The surface that this binder covered on GTP cyclohydrolase, from a Bacteroidales bacterium, consisted of an exposed helical face and a pocket beside it. The helical face ran from a cluster of acidic residues, past several alanines, to an arginine. The pocket lay against the strands and was lined by glycines, a proline, a histidine and several hydrophobic side chains.

Target sequence, possibly one domain of the enzyme: MFLVLVTYIKPIEDVDAHLANHRAYLDKFYSTGNLICSGPQNPRTGGLLLANFANTNEVWNFIHNDPYYLNQIADYKIVAFNPVKYAKGFEQFVK

Starting minibinder, 63 residues long: MLLKMTQKEIENYLFALGEAADDGDPEANKILGKALIKLHKKLPKKQFREIAKKLYDHVGMYF

This is the structural model for those sequences.
Amino acid sequence: MFLVLVTYIKPIEDVDAHLANHRAYLDKFYSTGNLICSGPQNPRTGGLLLANFANTNEVWNFIHNDPYYLNQIADYKIVAFNPVKYAKGFEQFVK
Amino acid sequence: MLLKMTQKEIENYLFALGEAADDGDPEANKILGKALIKLHKKLPKKQFREIAKKLYDHVGMYF
């Protein structure tokens, strides 16, 4: 399982100009079951995604086609982890 | 065509596109994405910020 930390490196206007395309891109990966959840940080300095991909290379392939990456809106960090304890109902996302 | 509209007309146009995009209409997503990029390039920064904020507050903010 992967955490993907997204940090904006452009003004919020540039972020918002690409947000609709970013949402449409994420919807593809919600449809495949790769994305578990995502949302803005508070305060809104970036976002966070929780995802299942086969390996780190597949996470970078996903990132490299994100409109935010392609338009230099954000920097990305990846943390790979294994969930060993989780709330009831989360079992469906543990691979 | 978007630049000949009042700010209120632009907002209502984007709200309709945003609602259709949230319902899973791929053409609405494409049109909305193109419209926002165009408005960002053509409008004053402060005006675009206000329009984008109103849109994303209306349809729910995603990052």

The binder laid its second and third helices across the target's helical face and placed its last residue, F63, in the pocket. A script chose mutations in the binder, and each mutant was built from the running best and compared with it. All structures were computer predictions, and all outcomes were calculated from their interfaces rather than measured.

## Mutant 1: N29D+L32T

In the binder's second helix, N29 rested against target A24 and L32 against target A20. Mutating both gave a far poorer predicted binder, which could not be placed reliably on the target. A charge and a short polar side chain were probably ill suited to covering two alanine methyl groups.

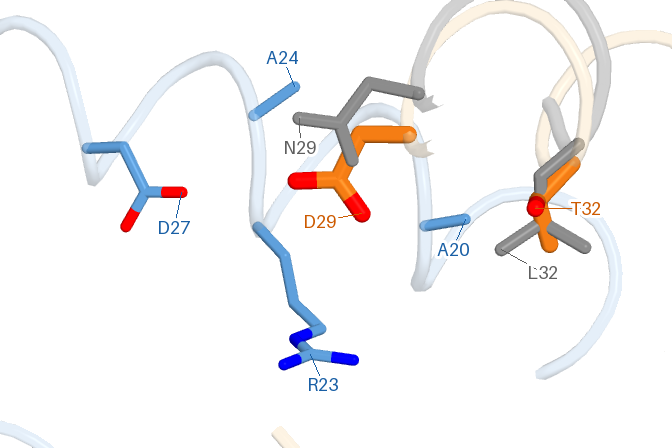
N29D+L32T beside target A20, R23, A24 and D27, with old side chains in gray, new ones in orange and target residues in blue. These views use one predicted model apiece and draw its polar contacts as dashes; the text follows the consensus of the predictions, so the two can differ.

## Mutant 2: L32F+L36K

Binder leucines L32 and L36 covered target A20 and A17, respectively. By the model, the double mutant was much less likely to bind. No dependable binding arrangement emerged. The phenylalanine may have crowded the helices, or the lysine may have brought charge onto a nonpolar patch.

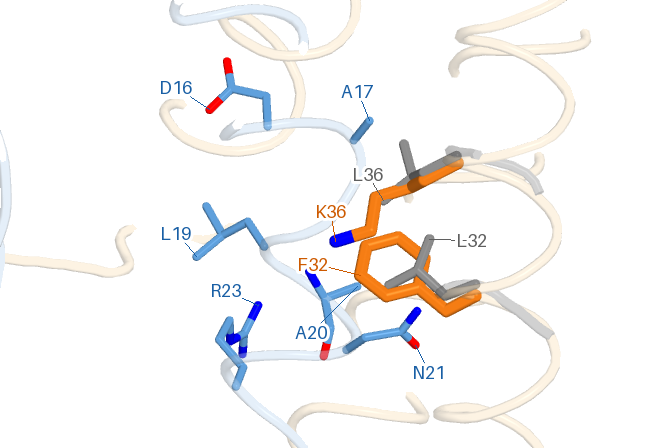
L32F+L36K, laid onto the earlier design's pose, near target A17 and A20.

## Mutant 3: V59I

V59, in the binder's third helix, only grazed target R23. Adding one carbon was predicted to be harmless but brought no gain, and the starting design was kept. Isoleucine did pack against the arginine, so that extra contact appeared to be worth little.

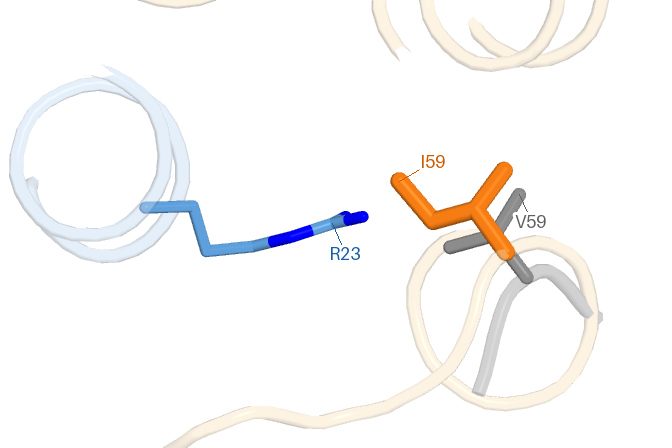
V59I beside target R23.

## Mutant 4: L32I+V59F+F63M

Binder L32 touched target A20, and V59 brushed target R23. F63 sat among target V6, H22, L26, S38, G39, P40, G47, L49 and Y68, with a backbone hydrogen bond to Y68. Together, the mutations were predicted to be very harmful. The modelled complex was too uncertain to yield contacts. Losing the rigid ring from the pocket was a plausible cause, though inseparable from the other changes.

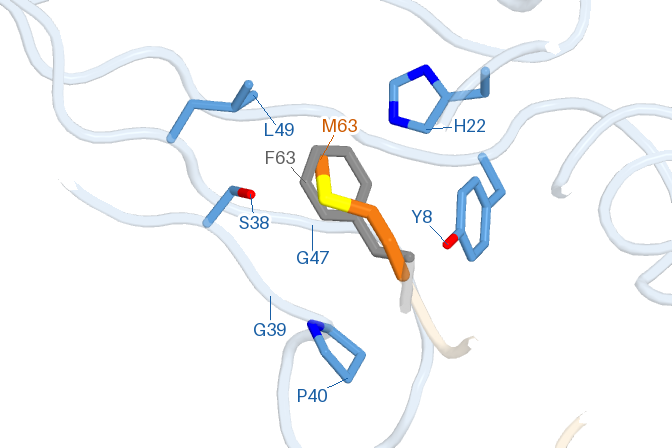
F63M among target Y8, H22, G39, P40 and L49.

## Mutant 5: R49K+M61E+F63L

Binder R49 formed a salt bridge with target E13, M61 had no consistent partner, and F63 filled the pocket. The mutant was a much poorer predicted binder. K49 only skimmed target I12 and E13, while E61 leaned on target R23. L63 made backbone hydrogen bonds to target Y8 and Y68 but packed against just H22, G39 and G47. The lost salt bridge and emptier pocket probably outweighed the additions.

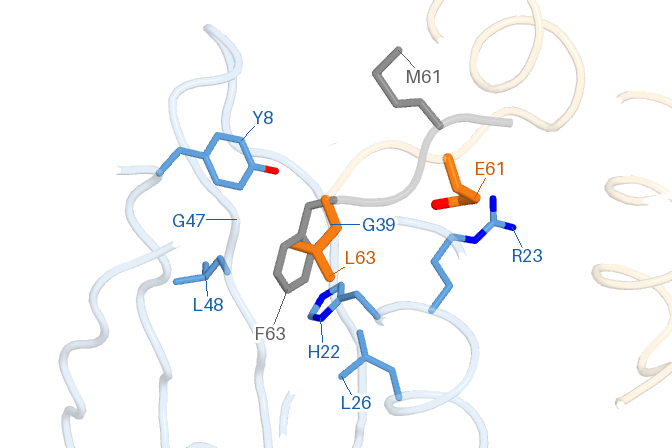
F63L and M61E near target H22, R23, G39 and G47.

## Mutant 6: R49Y+Y56M+F63P

The R49 salt bridge and F63 ring were changed along with binder Y56, which lay against target D16 and L19 and hydrogen-bonded to the backbone of D16 and A20. Binding became far less likely, according to the model. Y49 touched target I12 and E13, and M56 touched D16, L19 and R44, but neither retained the polar bonds. P63 met target L19 and P40 and formed a backbone hydrogen bond with G39. Its failure to reach most of the pocket may have contributed to the loss.

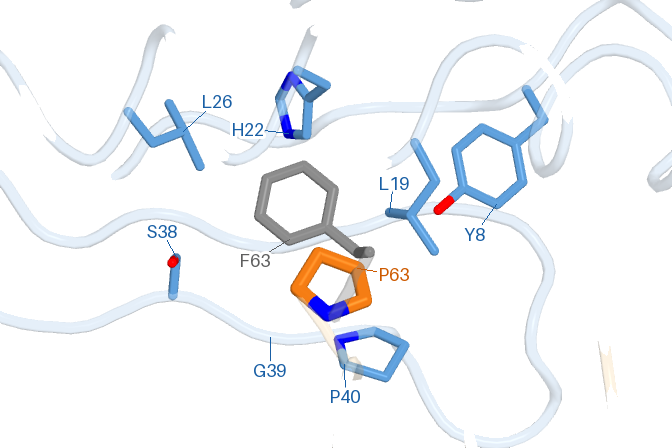
F63P near target L19, H22, G39 and P40.

## Mutant 7: M61A

M61, in the binder's terminal loop, had no persistent contact with the target. Alanine gave a better predicted binder, which became the running best. A61 packed against target R23, and the backbone of binder F63 now hydrogen-bonded to that arginine instead of target Y68. The smaller side chain may have let the loop settle closer.

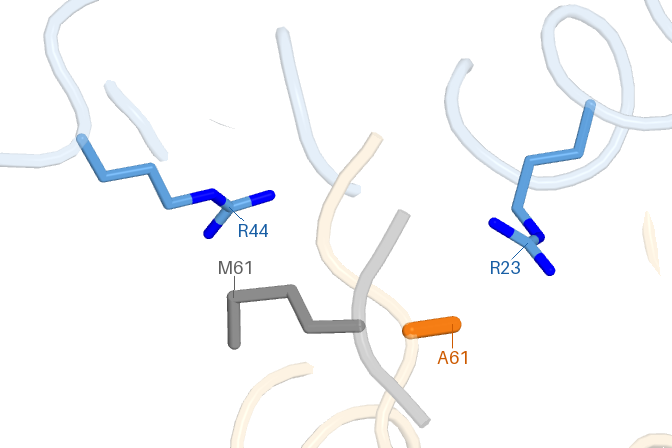
M61A with target R23 and R44.

## Mutant 8: I37E+K45E

Binder I37 lay against target H18, and K45 against target E13. The two glutamates were predicted to do great harm, and the binder had no reliable position. Repulsion from the target's acidic E13, D14 and D16 was a likely reason, perhaps compounded by lost hydrophobic packing on H18.

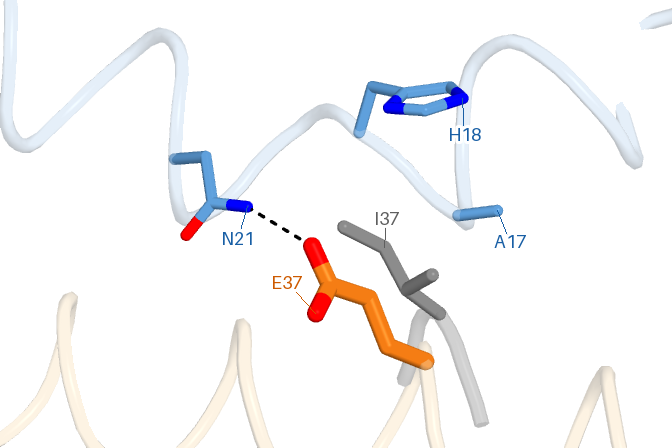
I37E beside target A17, H18 and N21.

## Mutant 9: K34Y+L36V+A52K

Binder K34 made no regular contact, whereas L36 covered target A17 and A52 met target D16. The model judged this mutant much less likely to bind and gave it no trustworthy placement. Lysine might have paired with the aspartate, but perhaps lacked room where alanine had fitted. Valine may also have been too short to cover target A17.

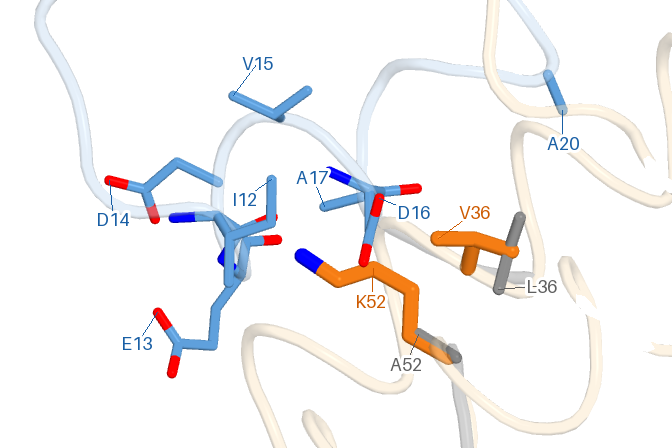
A52K and L36V, laid onto the earlier design's pose, near target D16 and A17.

## Mutant 10: F63N

Only F63, the binder's ring in the target pocket, was replaced. The result was a poorer predicted binder. Asparagine packed against target G39 alone. This single mutation isolated the value of phenylalanine, suggesting that a small polar side chain could not supply the broad packing the pocket offered.

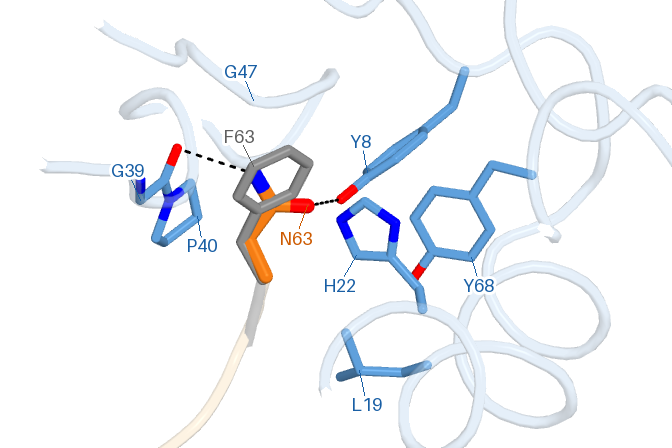
F63N among target H22, G39, P40, G47 and Y68.

## Mutant 11: D22N+F63H

In the running best, binder D22 scarcely reached target R23, while F63 occupied the pocket. This pair of mutations was predicted to be strongly harmful. N22 hydrogen-bonded to target R23, but binder A61 lost its contact there. H63 kept much of the pocket packing and hydrogen-bonded to target Y8 and H22, yet no longer touched V6, L26 or L49. New polar bonds apparently could not make up for the lost hydrophobic contacts, although D22N may have shared the blame.

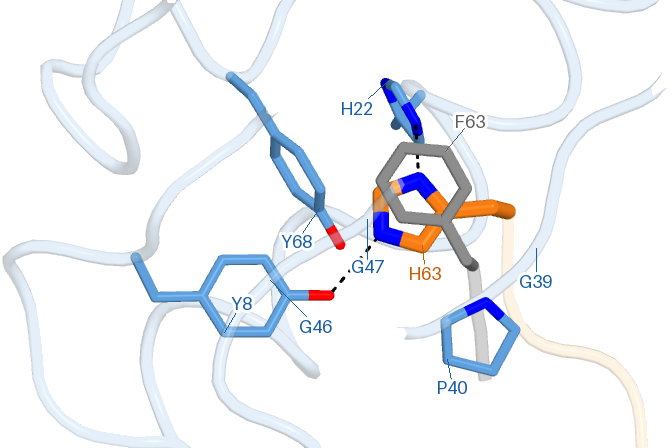
F63H among target Y8, H22, G39, P40 and Y68.

## Mutant 12: Y56R+A61Y

Binder Y56 bonded to the target backbone at D16 and A20, and A61 rested on target R23. The mutant was less likely to bind, by the model. R56 gained a salt bridge with target D16 but came close to the like charge of target R44. Y61 found no steady partner, and binder Y62 lost its packing on R44. Either charge repulsion or a displaced terminal loop could have explained the decline.

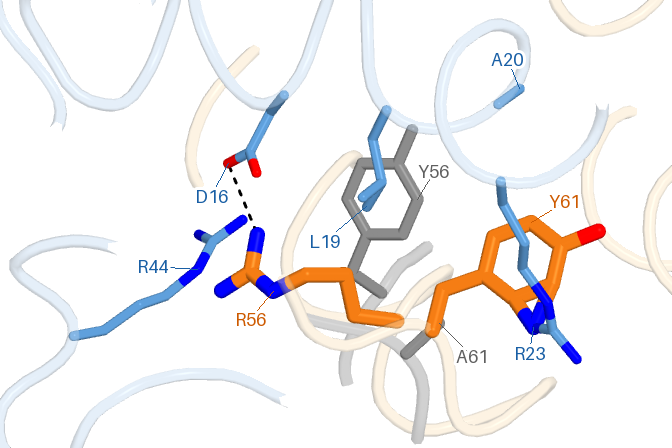
Y56R+A61Y near target D16, R23 and R44.

## Mutant 13: L32F+F48W

Binder L32 covered target A20, and F48 lay over target E13 and A17. Enlarging both produced a far poorer predicted binder. F32 still touched A20, while W48 touched A17 and hydrogen-bonded to the E13 backbone. Some contacts appeared elsewhere, but binder H40 and K45 lost their packing on target E13, and Y56 lost its bond to the target D16 backbone. The added bulk seemed to have shifted the helices.

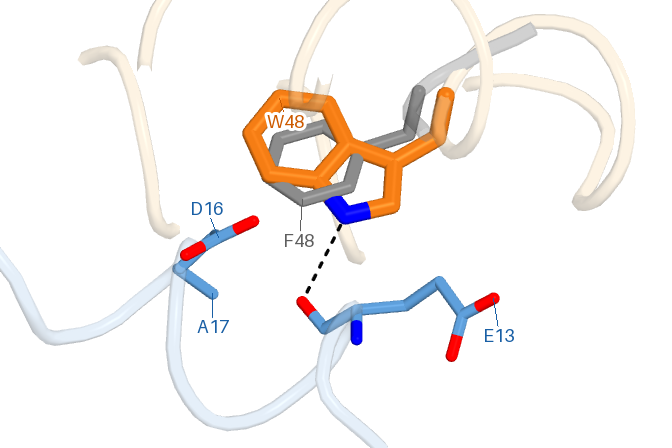
F48W beside target E13, D16 and A17.

## Mutant 14: L36Y

Binder L36 sat directly on target A17. Tyrosine alone was predicted to be highly harmful, leaving no credible model of the complex. Because an alanine allows a neighbouring helix to approach closely, there was probably too little space for a large ring with a polar tip.

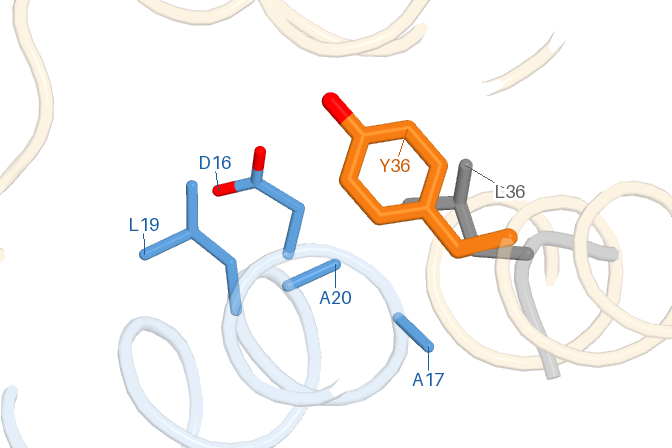
L36Y near target D16, A17 and A20.

## Mutant 15: L2I+P26K+E50S

None of binder L2, P26 and E50 contacted the target consistently. The combination was predicted to be helpful and was carried forward with M61A. The new residues also made no steady contact, and binder N29 lost its packing on target A24, so the contacts did not explain the gain.

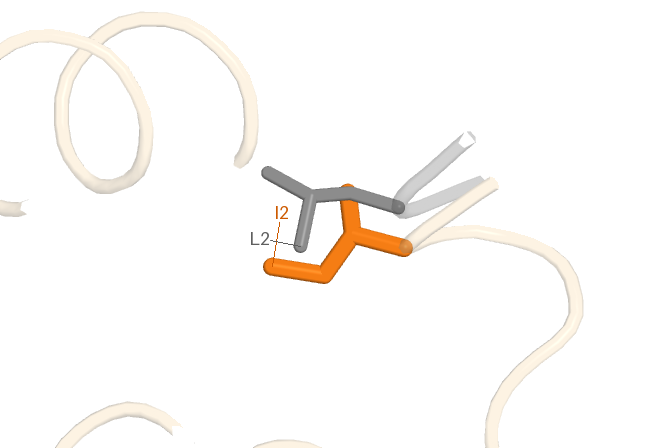
L2I, with no target residue near enough to be drawn.

## Mutant 16: D22E+N29Q

Binder D22 now formed a salt bridge with target R23, while N29 only brushed target A20, A24 and D27. Lengthening each by one carbon gave a better predicted binder and a new running best. E22 preserved the salt bridge, and Q29 packed against target A24 and hydrogen-bonded to D27. Greater reach with unchanged chemistry probably helped, though neither mutation was tested alone.

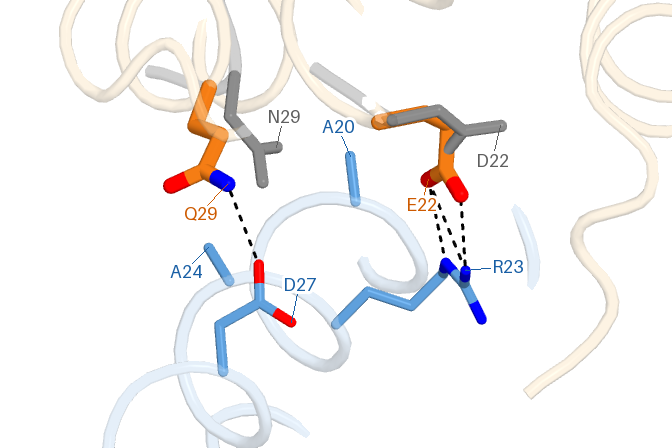
D22E+N29Q beside target R23, A24 and D27.

## Mutant 17: L32I+Y56G

Binder L32 covered target A20, and Y56 supplied packing on target D16 and L19 as well as hydrogen bonds to the target backbone. By the model, the mutant was about as likely to bind as the running best, and it was not adopted. I32 made only glancing contact with A20, and G56 had no stable partner. The tyrosine's contacts therefore seemed less important than they looked, unless the two mutations offset each other.

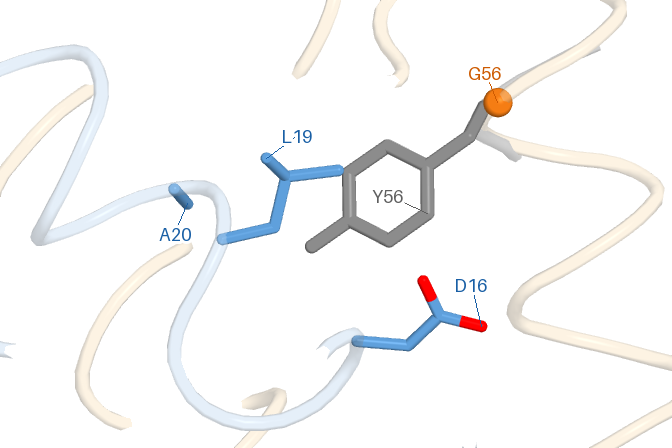
Y56G near target D16, L19 and A20.

## Mutant 18: F48L+F63E

Binder F48 lay across target E13, D16 and A17, and F63 held the pocket. Replacing both rings made binding much less likely in the model, with no convincing docked arrangement. Burying a carboxylate in the largely nonpolar pocket would probably have been costly, and leucine may have covered the helical face less fully.

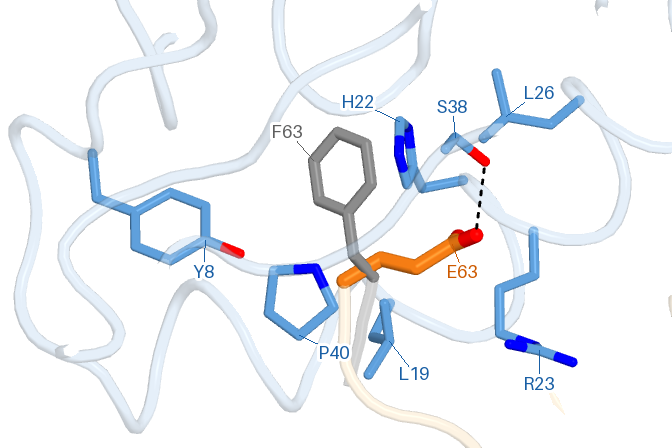
F63E among target Y8, H22, L26, S38 and P40.

## The final design and the target's preferences

The best design overall was mutant 16, which carried L2I+D22E+P26K+N29Q+E50S+M61A. It was a far better predicted binder than the starting design, and its interface was modelled with confidence.

Final sequence: MILKMTQKEIENYLFALGEAAEDGDKEAQKILGKALIKLHKKLPKKQFRSIAKKLYDHVGAYF

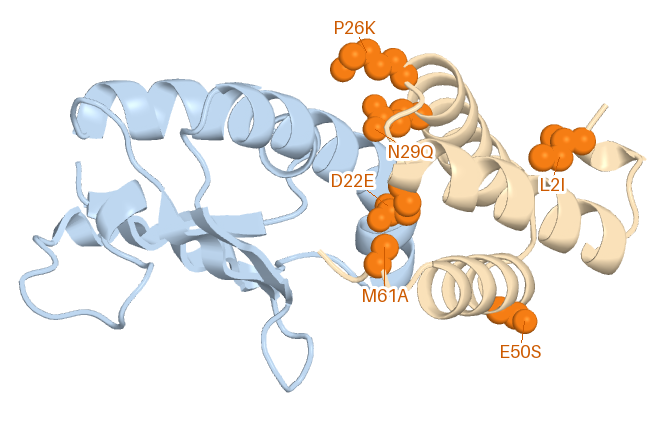
The final complex, with the target in pale blue, the binder in pale orange and side chains that differ from the start as orange spheres.

The predictions favored phenylalanine at binder position 63, filling the pocket around target V6, H22, P40 and L49. Every mutant that replaced it fared worse, although only asparagine was tested alone. Along the helical face, they favored medium-sized aliphatic residues at binder positions 32, 36 and 37, against target A20, A17 and H18. The target's acidic end was met by binder H40, K45 and R49, with F48 and a small A52 packed alongside, though none of these was tested individually.

Around target R23, the preferred arrangement was alanine at binder position 61 and glutamate at 22, together with glutamine at 29 reaching target A24 and D27. Binder position 59 tolerated isoleucine, and position 56 tolerated glycine alongside L32I. The predictions argued against bulky or charged side chains over the target's alanines, added negative charge near its acidic cluster, and smaller or more polar residues in its pocket.